The binder, an antibody Fv, covers a mostly helical surface of a pentatricopeptide repeat-containing protein from Cardamine amara subsp. amara. Aromatic and aliphatic side chains fill much of this surface, with charged residues around them.

Target sequence: MRESGLEPDSATFVSVLSAFAQTGAISLGSWVHQYIVCEGIDLNVKLGTALINLYSRCGDVGKAREVFDKMKETNVAAWTAMISAYGTHGYGKEASITF

Starting design: VH: EVQLVESGGGLVQPGRSLRLSCTTSGFTFSDYFMSWFRQAPGKGLEWVGFIANIGGWVTAEYAAFVKGRFTISRDDSRSIAYLQMTSLKPEDTAVYYCSRYDRKYRRYGYWGQGTLVTVSS VL: DILMTQTPLSLSVTPGQPASISCKSSQSHEFLRLLSRYYWYLQKPGQSPQLLIYETSKRFSGVPERFSGSGSGTDFTLKIRRVEAEDVGVYYCMQLLGSQSTFGQGTKVEIK

Predicted complex (target, then binder):
Amino acid sequence: MRESGLEPDSATFVSVLSAFAQTGAISLGSWVHQYIVCEGIDLNVKLGTALINLYSRCGDVGKAREVFDKMKETNVAAWTAMISAYGTHGYGKEASITF
Amino acid sequence: EVQLVESGGGLVQPGRSLRLSCTTSGFTFSDYFMSWFRQAPGKGLEWVGFIANIGGWVTAEYAAFVKGRFTISRDDSRSIAYLQMTSLKPEDTAVYYCSRYDRKYRRYGYWGQGTLVTVSS
Amino acid sequence: DILMTQTPLSLSVTPGQPASISCKSSQSHEFLRLLSRYYWYLQKPGQSPQLLIYETSKRFSGVPERFSGSGSGTDFTLKIRRVEAEDVGVYYCMQLLGSQSTFGQGTKVEIK
């Protein structure tokens, strides 16, 4: 991506967001999310899950839910991440509905 | 011809509310994101907030200094963006501009003429 | 928080002479720098801001060739090869990252 017109691919975003979530760099991850939105990059399952985990780490379950709702396709990993976000932050009722 | 026209500015007392409009024409409004900017008298430019429409899903983001007091919205059927300001402070005195964001070229190329908001007791 | 620092803040130029304005971003994170985009605006007296340069070096429609932008990393420069009277105003650099735009303080350009 050093050349004009080249963009990071989806796998790069997933890796960076996962690193930011693990290190607690949530504000940096939020900037990456804003970039994804502005560029119109589709939220595939891996990218959406990475964002859910990011926002779960900062306790913003509402943002995590917004990401989940905007995903075109979901799988067990995405559902598990959302359920874990609810469970970690005391939203057990919401977790059982999501399940 | 691309046009953006801000309106709704005026003199208002601290603590009151005011709604600004950005009326647009000459382009397909729903294809563009919109931002509000401001400029206090004698000062530089400052971003206020942003509103996007991605496949019918609307989302907004705000500068830290106005978050919680301002709300940006859009009416794509009328090609208008709005800035709802509440709990106004003297520090909010500024000329407010709207501009469209071109996603293809990643730029704010067209700006309105601005509307002055004066917050004074 | 990102700061965009312009130098100089004021510039008096003899018509026909070159002018150069520098802008530095405080963005320290390498990946976010890759995602950032940089712009130059001119605000003539009594007018709205007008875009001159987008994405570091691209001239916007109708902008004269005497304006050029360059830079990399966190350091960016606007050059005016031969300043004309109509170039008077305040020049702003801007960083765009995601939805957020951050402007420099502005550089006032005047004619001697």

All structures and binding outcomes here are computed by a model, not measured. Residues marked HC (heavy chain) or LC (light chain) belong to the antibody, and unmarked ones to the target. Numbering runs sequentially along each chain. Each round is compared with the current lead, initially the starting design.

Problem: HC Phe50 rests against Cys38, LC Leu32 against Trp31, and LC Leu35 against Pro8, Phe13 and Tyr35, while LC Leu34 grazes Arg2. What follows from HC F50Y with LC L32G+L34Y+L35I?

Solution: Predicted affinity decreases. LC Tyr34 gains contacts with Arg2 and Pro8, and LC Ile35 meets Val32 and Tyr35. However, HC Tyr50 leaves Cys38 and LC Gly32 has no side chain to cover Trp31, losses that may outweigh the gains.

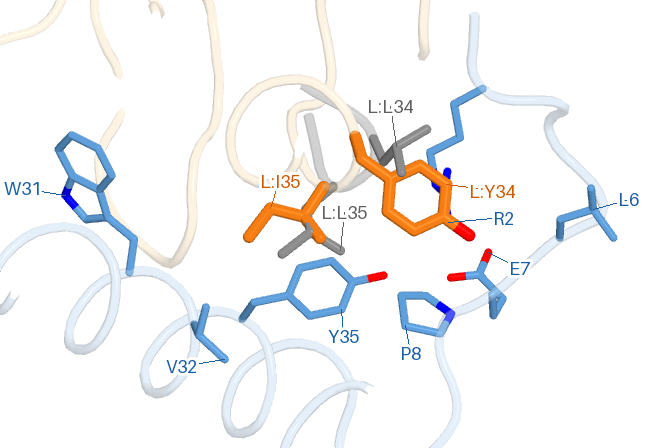
LC L35I and L34Y near Arg2, Pro8, Val32 and Tyr35, with old side chains in gray, new ones in orange and target residues in blue. In every panel, a dashed line is a polar contact in that particular model; the text counts only contacts that most of the models share.

Problem: LC Leu97 lies on Trp31. Lighter contacts join HC Thr59 to Val37 and Lys70, HC Arg103 to Cys38, Glu39 and Gly40, and LC Leu34 to Arg2. How does HC T59S+R103N with LC L34F+L97E fare?

Solution: The set is predicted to be deleterious. No reliable pose emerges, so blaming the charge that replaces a hydrophobic partner of Trp31 is only a guess.

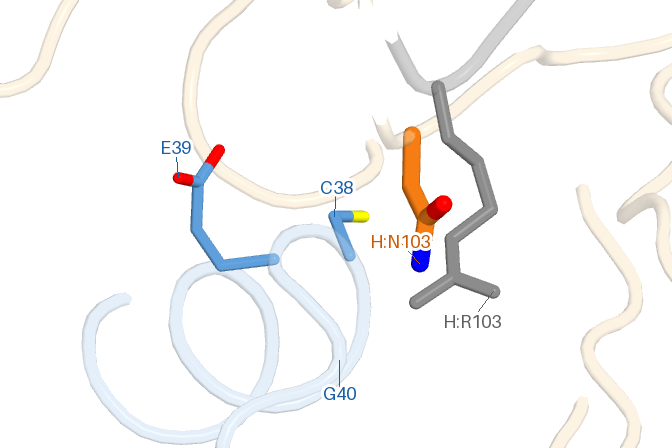
HC R103N beside Cys38, Glu39 and Gly40.

Problem: HC Thr59, HC Arg103 and LC Leu34 have only those glancing contacts. What about HC T59I+R103Y with LC L34T?

Solution: Predicted affinity falls. The antibody docks differently, with HC Ile59 on Tyr35, HC Tyr103 on Ser27 and Leu28, and LC Thr34 without a stable partner. The new hydrophobic side chains may encourage this alternative fit.

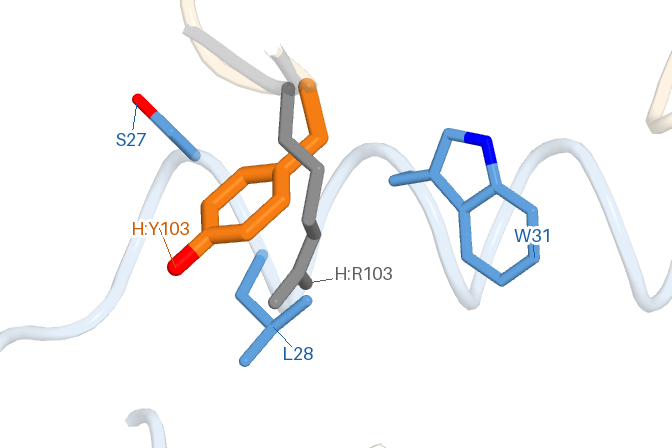
HC R103Y near Ser27, Leu28 and Trp31, with the old binder superposed on the new pose.

Problem: HC Tyr101 brushes Glu39, LC Leu34 brushes Arg2, and LC Leu35 sits against Pro8, Phe13 and Tyr35. What does HC Y101F with LC L34P+L35W do?

Solution: Predicted affinity drops sharply, and the pose is uncertain. Proline may distort CDR-L1, or tryptophan may be too bulky, but neither is tested alone.

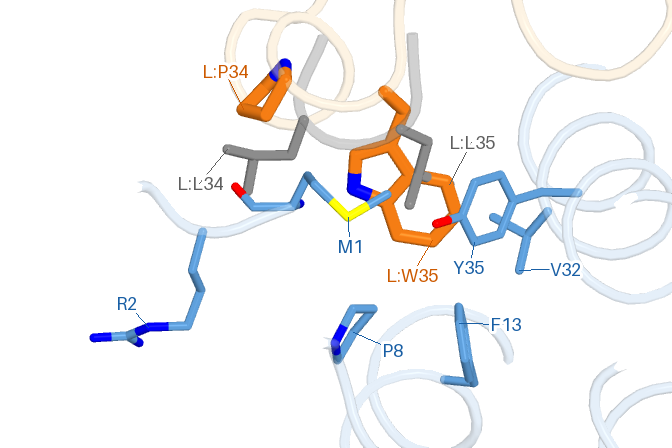
LC L35W and L34P near Arg2, Pro8, Phe13 and Tyr35.

Problem: LC Gln100, in CDR-L3, leans on Trp31. What is the effect of LC Q100E?

Solution: Predicted affinity increases, and this design becomes the current lead. LC Glu100 hydrogen-bonds to Trp31, probably because a carboxylate is a good acceptor for the indole NH. LC Leu32 also reaches Leu28, and HC Glu61 replaces LC Ser99 as the hydrogen-bond partner of Gln34.

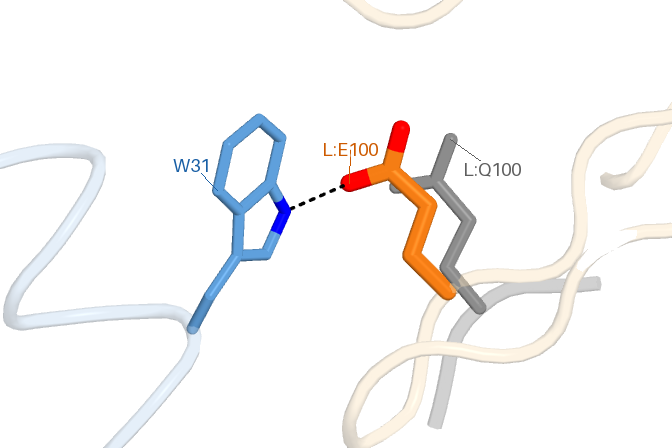
LC Q100E next to Trp31.

Problem: LC Gly98 lightly touches Trp31, Gln34, Tyr35 and Cys38. How does LC G98V compare?

Solution: It is predicted to be strongly deleterious, and no dependable pose is found. The helix probably leaves no room for a branched side chain, or the loop needs a backbone shape that glycine allows.

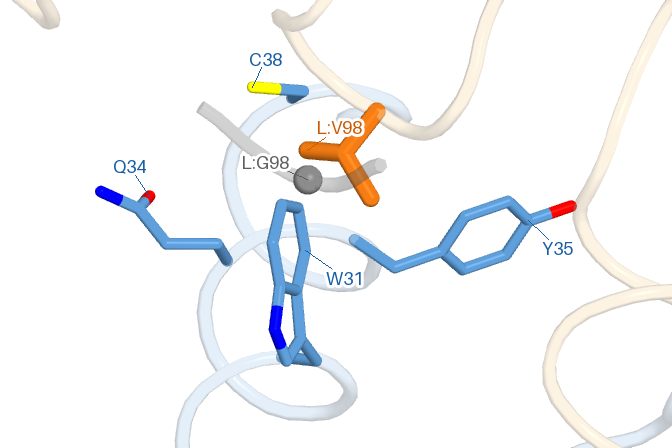
LC G98V among Trp31, Gln34, Tyr35 and Cys38.

Problem: LC Phe31 nestles among Pro8, Thr12, Phe13, Val16 and Val32, and LC Leu35 meets Pro8, Phe13 and Tyr35. LC Arg37 forms a salt bridge with Glu7 and a hydrogen bond with Tyr35, while HC Tyr101 skims Glu39. What happens with HC Y101D and LC F31Y+L35P+R37Q?

Solution: Predicted affinity decreases greatly, with no trustworthy pose. A hydroxyl in a hydrophobic pocket, a proline in the loop, a lost salt bridge and an acid near Glu39 could each contribute.

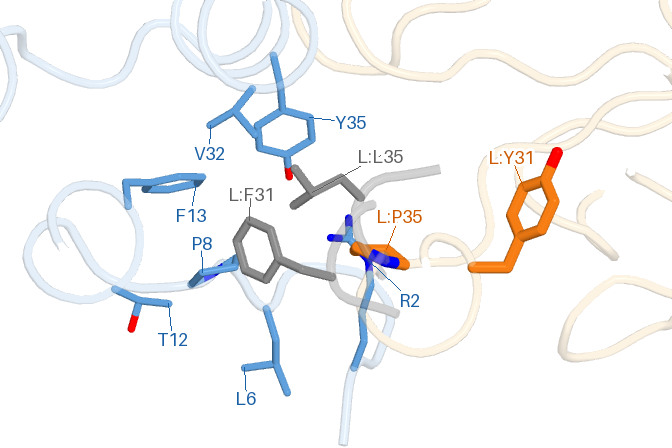
LC F31Y and L35P near Pro8, Thr12, Phe13, Val32 and Tyr35, with the variant overlaid on the earlier pose.

Problem: HC Val58, in CDR-H2, has no consistent target contact. What comes of HC V58T?

Solution: The mutation is predicted to be neutral and is not kept. Threonine is similar in shape and likewise finds no lasting partner.

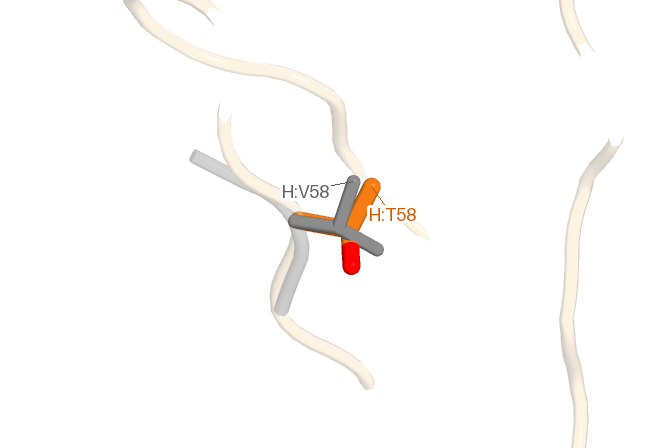
HC V58T, with the old binder superposed on the new pose and no target residue near enough to draw.

Problem: HC Arg106, in CDR-H3, forms salt bridges with Glu7 and Glu39. What does HC R106Q change?

Solution: Predicted affinity falls steeply. HC Gln106 still touches and hydrogen-bonds to Glu39, but both salt bridges are gone, suggesting that the positive charge matters. Elsewhere, Glu3 pairs with LC Lys58 but also comes near the like-charged LC Glu55.

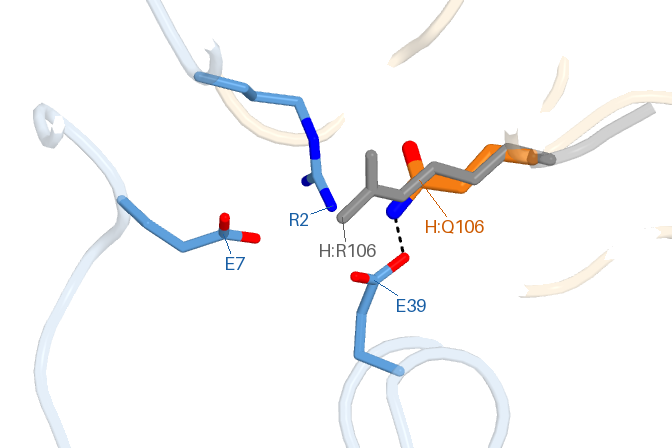
HC R106Q with Arg2, Glu7 and Glu39.

Problem: LC Ser99 sits against Gln34. How does LC S99L perform?

Solution: A large decrease in affinity is predicted. LC Leu99 lies on Cys38, HC Phe50 loses that residue, and HC Glu61 loses Gln34. Although HC Arg103 gains a hydrogen bond to the Cys38 backbone, the larger side chain seems to crowd out its neighbors.

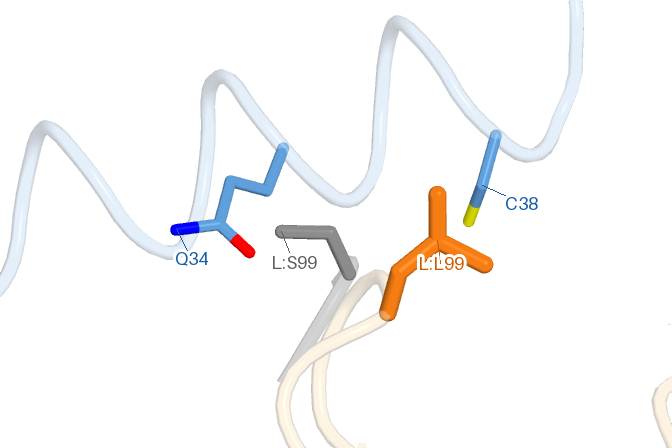
LC S99L beside Gln34 and Cys38.

Problem: HC Arg103 just reaches Cys38 and Gly40. What is expected of HC R103K?

Solution: Predicted affinity is about the same, and the current lead stays. HC Lys103 keeps the charge but makes no regular contact, so the light touches of arginine apparently add little here.

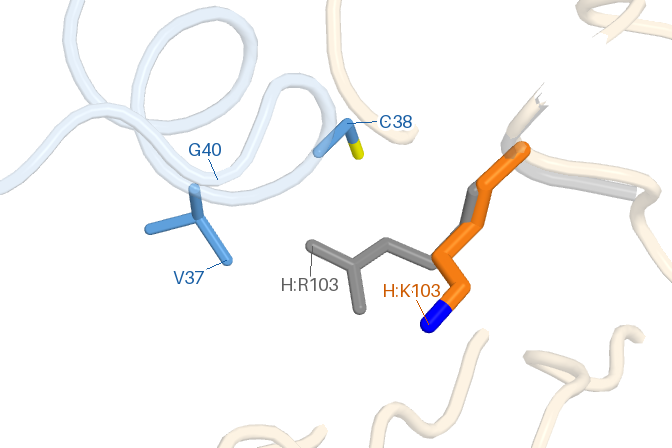
HC R103K near Val37, Cys38 and Gly40.

Problem: HC Gly56, HC Val58 and LC Glu30 lack stable contacts, while LC Leu35 meets Pro8, Phe13 and Tyr35. What results from HC G56D+V58T with LC E30P+L35I?

Solution: The combination is predicted to be beneficial and becomes the current lead. LC Ile35 rests on Val32 and Tyr35, LC Pro30 grazes Met1, and HC Thr58 grazes Lys70. HC Asp56 finds no partner, and LC Arg37 loses its hydrogen bond to Tyr35. These contacts do not explain the gain. HC V58T was neutral alone, and LC L35I also appeared in the unfavorable first round, so no single mutation earns the credit.

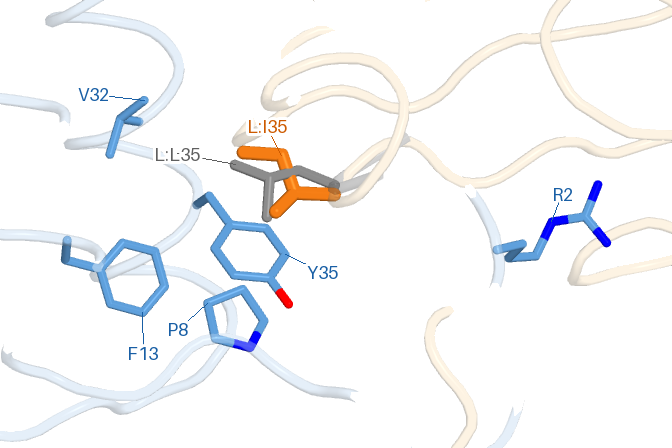
LC L35I among Pro8, Phe13, Val32 and Tyr35.

Problem: HC Ala52 is in faint contact with Val37. What does HC A52Y bring?

Solution: It is predicted to be neutral and is set aside. HC Tyr52 settles on Val37, HC Arg103 bonds to the Cys38 backbone, and LC Ser99 takes over hydrogen bonding to Gln34 from HC Glu61. Gains and losses may cancel.

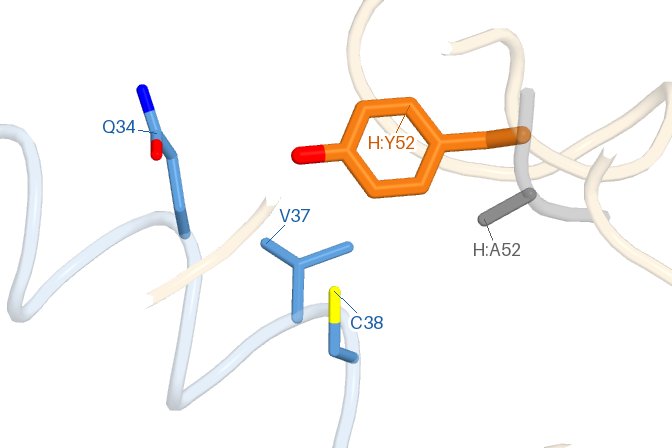
HC A52Y near Gln34, Val37 and Cys38.

Problem: LC Leu32 covers Leu28 and Trp31, LC Ile35 covers Val32 and Tyr35, and HC Arg103 skims Cys38 and Gly40. How does HC R103K with LC L32F+I35A turn out?

Solution: Predicted affinity decreases markedly, and the pose cannot be placed with confidence. Since HC R103K was neutral earlier, the likelier causes are crowding by phenylalanine or a gap left by alanine.

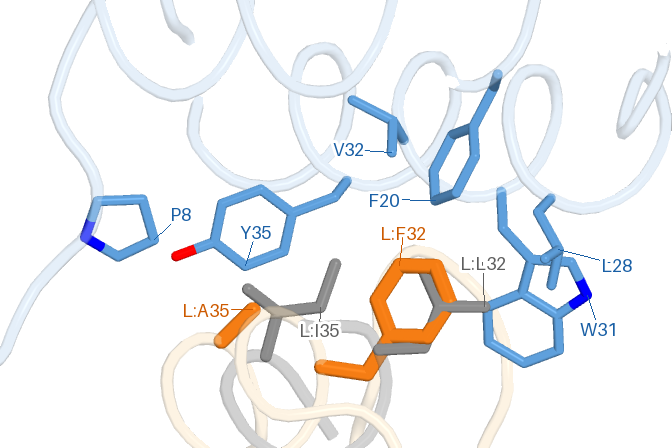
LC L32F and I35A near Leu28, Trp31, Val32 and Tyr35.

Problem: HC Ala52 brushes Val37, while HC Gly55 and HC Tyr108 have no steady partners. What is the effect of HC A52Y+G55E+Y108F?

Solution: Predicted affinity rises, and all three mutations are kept. HC Tyr52 lies on Val37, the backbones of HC Ile54 and HC Glu55 hydrogen-bond to Lys70, and HC Trp57 gains His33 and Val37. HC Phe108 stays out of contact. CDR-H2 may be better seated, and because HC A52Y alone was neutral, the gain seems to need at least one of the other mutations.

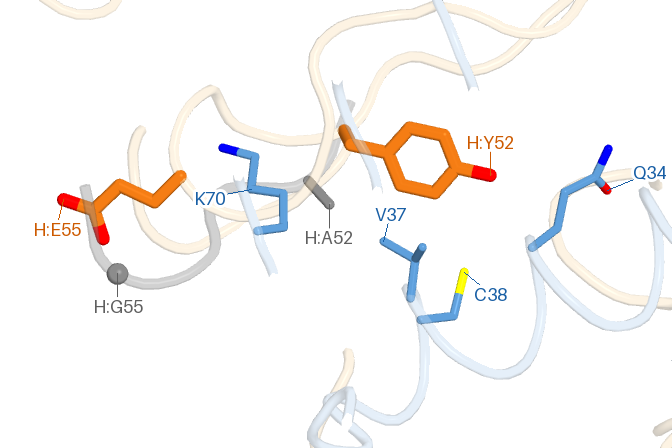
HC A52Y and G55E with Gln34, Val37, Cys38 and Lys70.

This design is the best overall. It carries HC A52Y+G55E+G56D+V58T+Y108F and LC E30P+L35I+Q100E, and its predicted affinity is far above that of the start, with a confidently modelled interface.

Final design: VH: EVQLVESGGGLVQPGRSLRLSCTTSGFTFSDYFMSWFRQAPGKGLEWVGFIYNIEDWTTAEYAAFVKGRFTISRDDSRSIAYLQMTSLKPEDTAVYYCSRYDRKYRRFGYWGQGTLVTVSS VL: DILMTQTPLSLSVTPGQPASISCKSSQSHPFLRLISRYYWYLQKPGQSPQLLIYETSKRFSGVPERFSGSGSGTDFTLKIRRVEAEDVGVYYCMQLLGSESTFGQGTKVEIK

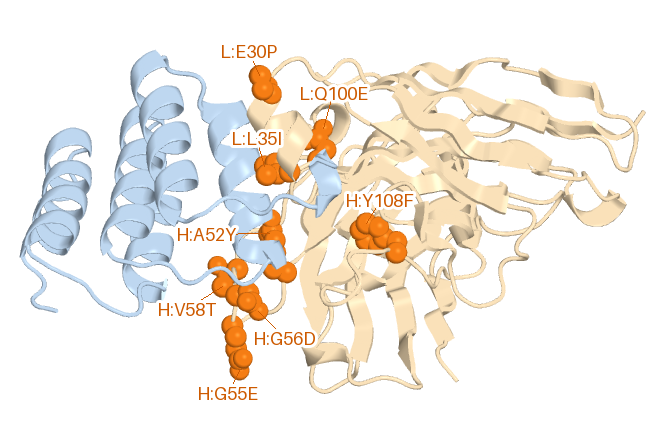
The whole final complex, with the target in pale blue, the binder in pale orange and side chains that differ from the start as orange spheres.

The predictions favor a hydrophobic center with well-placed polar partners. LC Phe31 fills the pocket around Phe13 and Val32, while aliphatic side chains at LC 32, 35 and 97 cover Leu28, Trp31, Val32 and Tyr35. Aromatics at HC 33, 50, 52 and 57 line Val37 and Cys38, and CDR-H2 hydrogen-bonds to Glu66 and Lys70. Salt bridges join LC Arg37 to Glu7 and HC Glu61 to Lys63.

Single mutations give the firmest predicted preferences: glutamate at LC 100 for Trp31, a positive charge at HC 106 for Glu39, and small residues at LC 98 and 99 beside Gln34. Avoid adding bulk at those two small positions or neutralizing HC Arg106. On weaker evidence from combined mutations, also avoid proline at LC 34 or 35 and large changes in size or polarity at LC 31, 32, 35 and 97.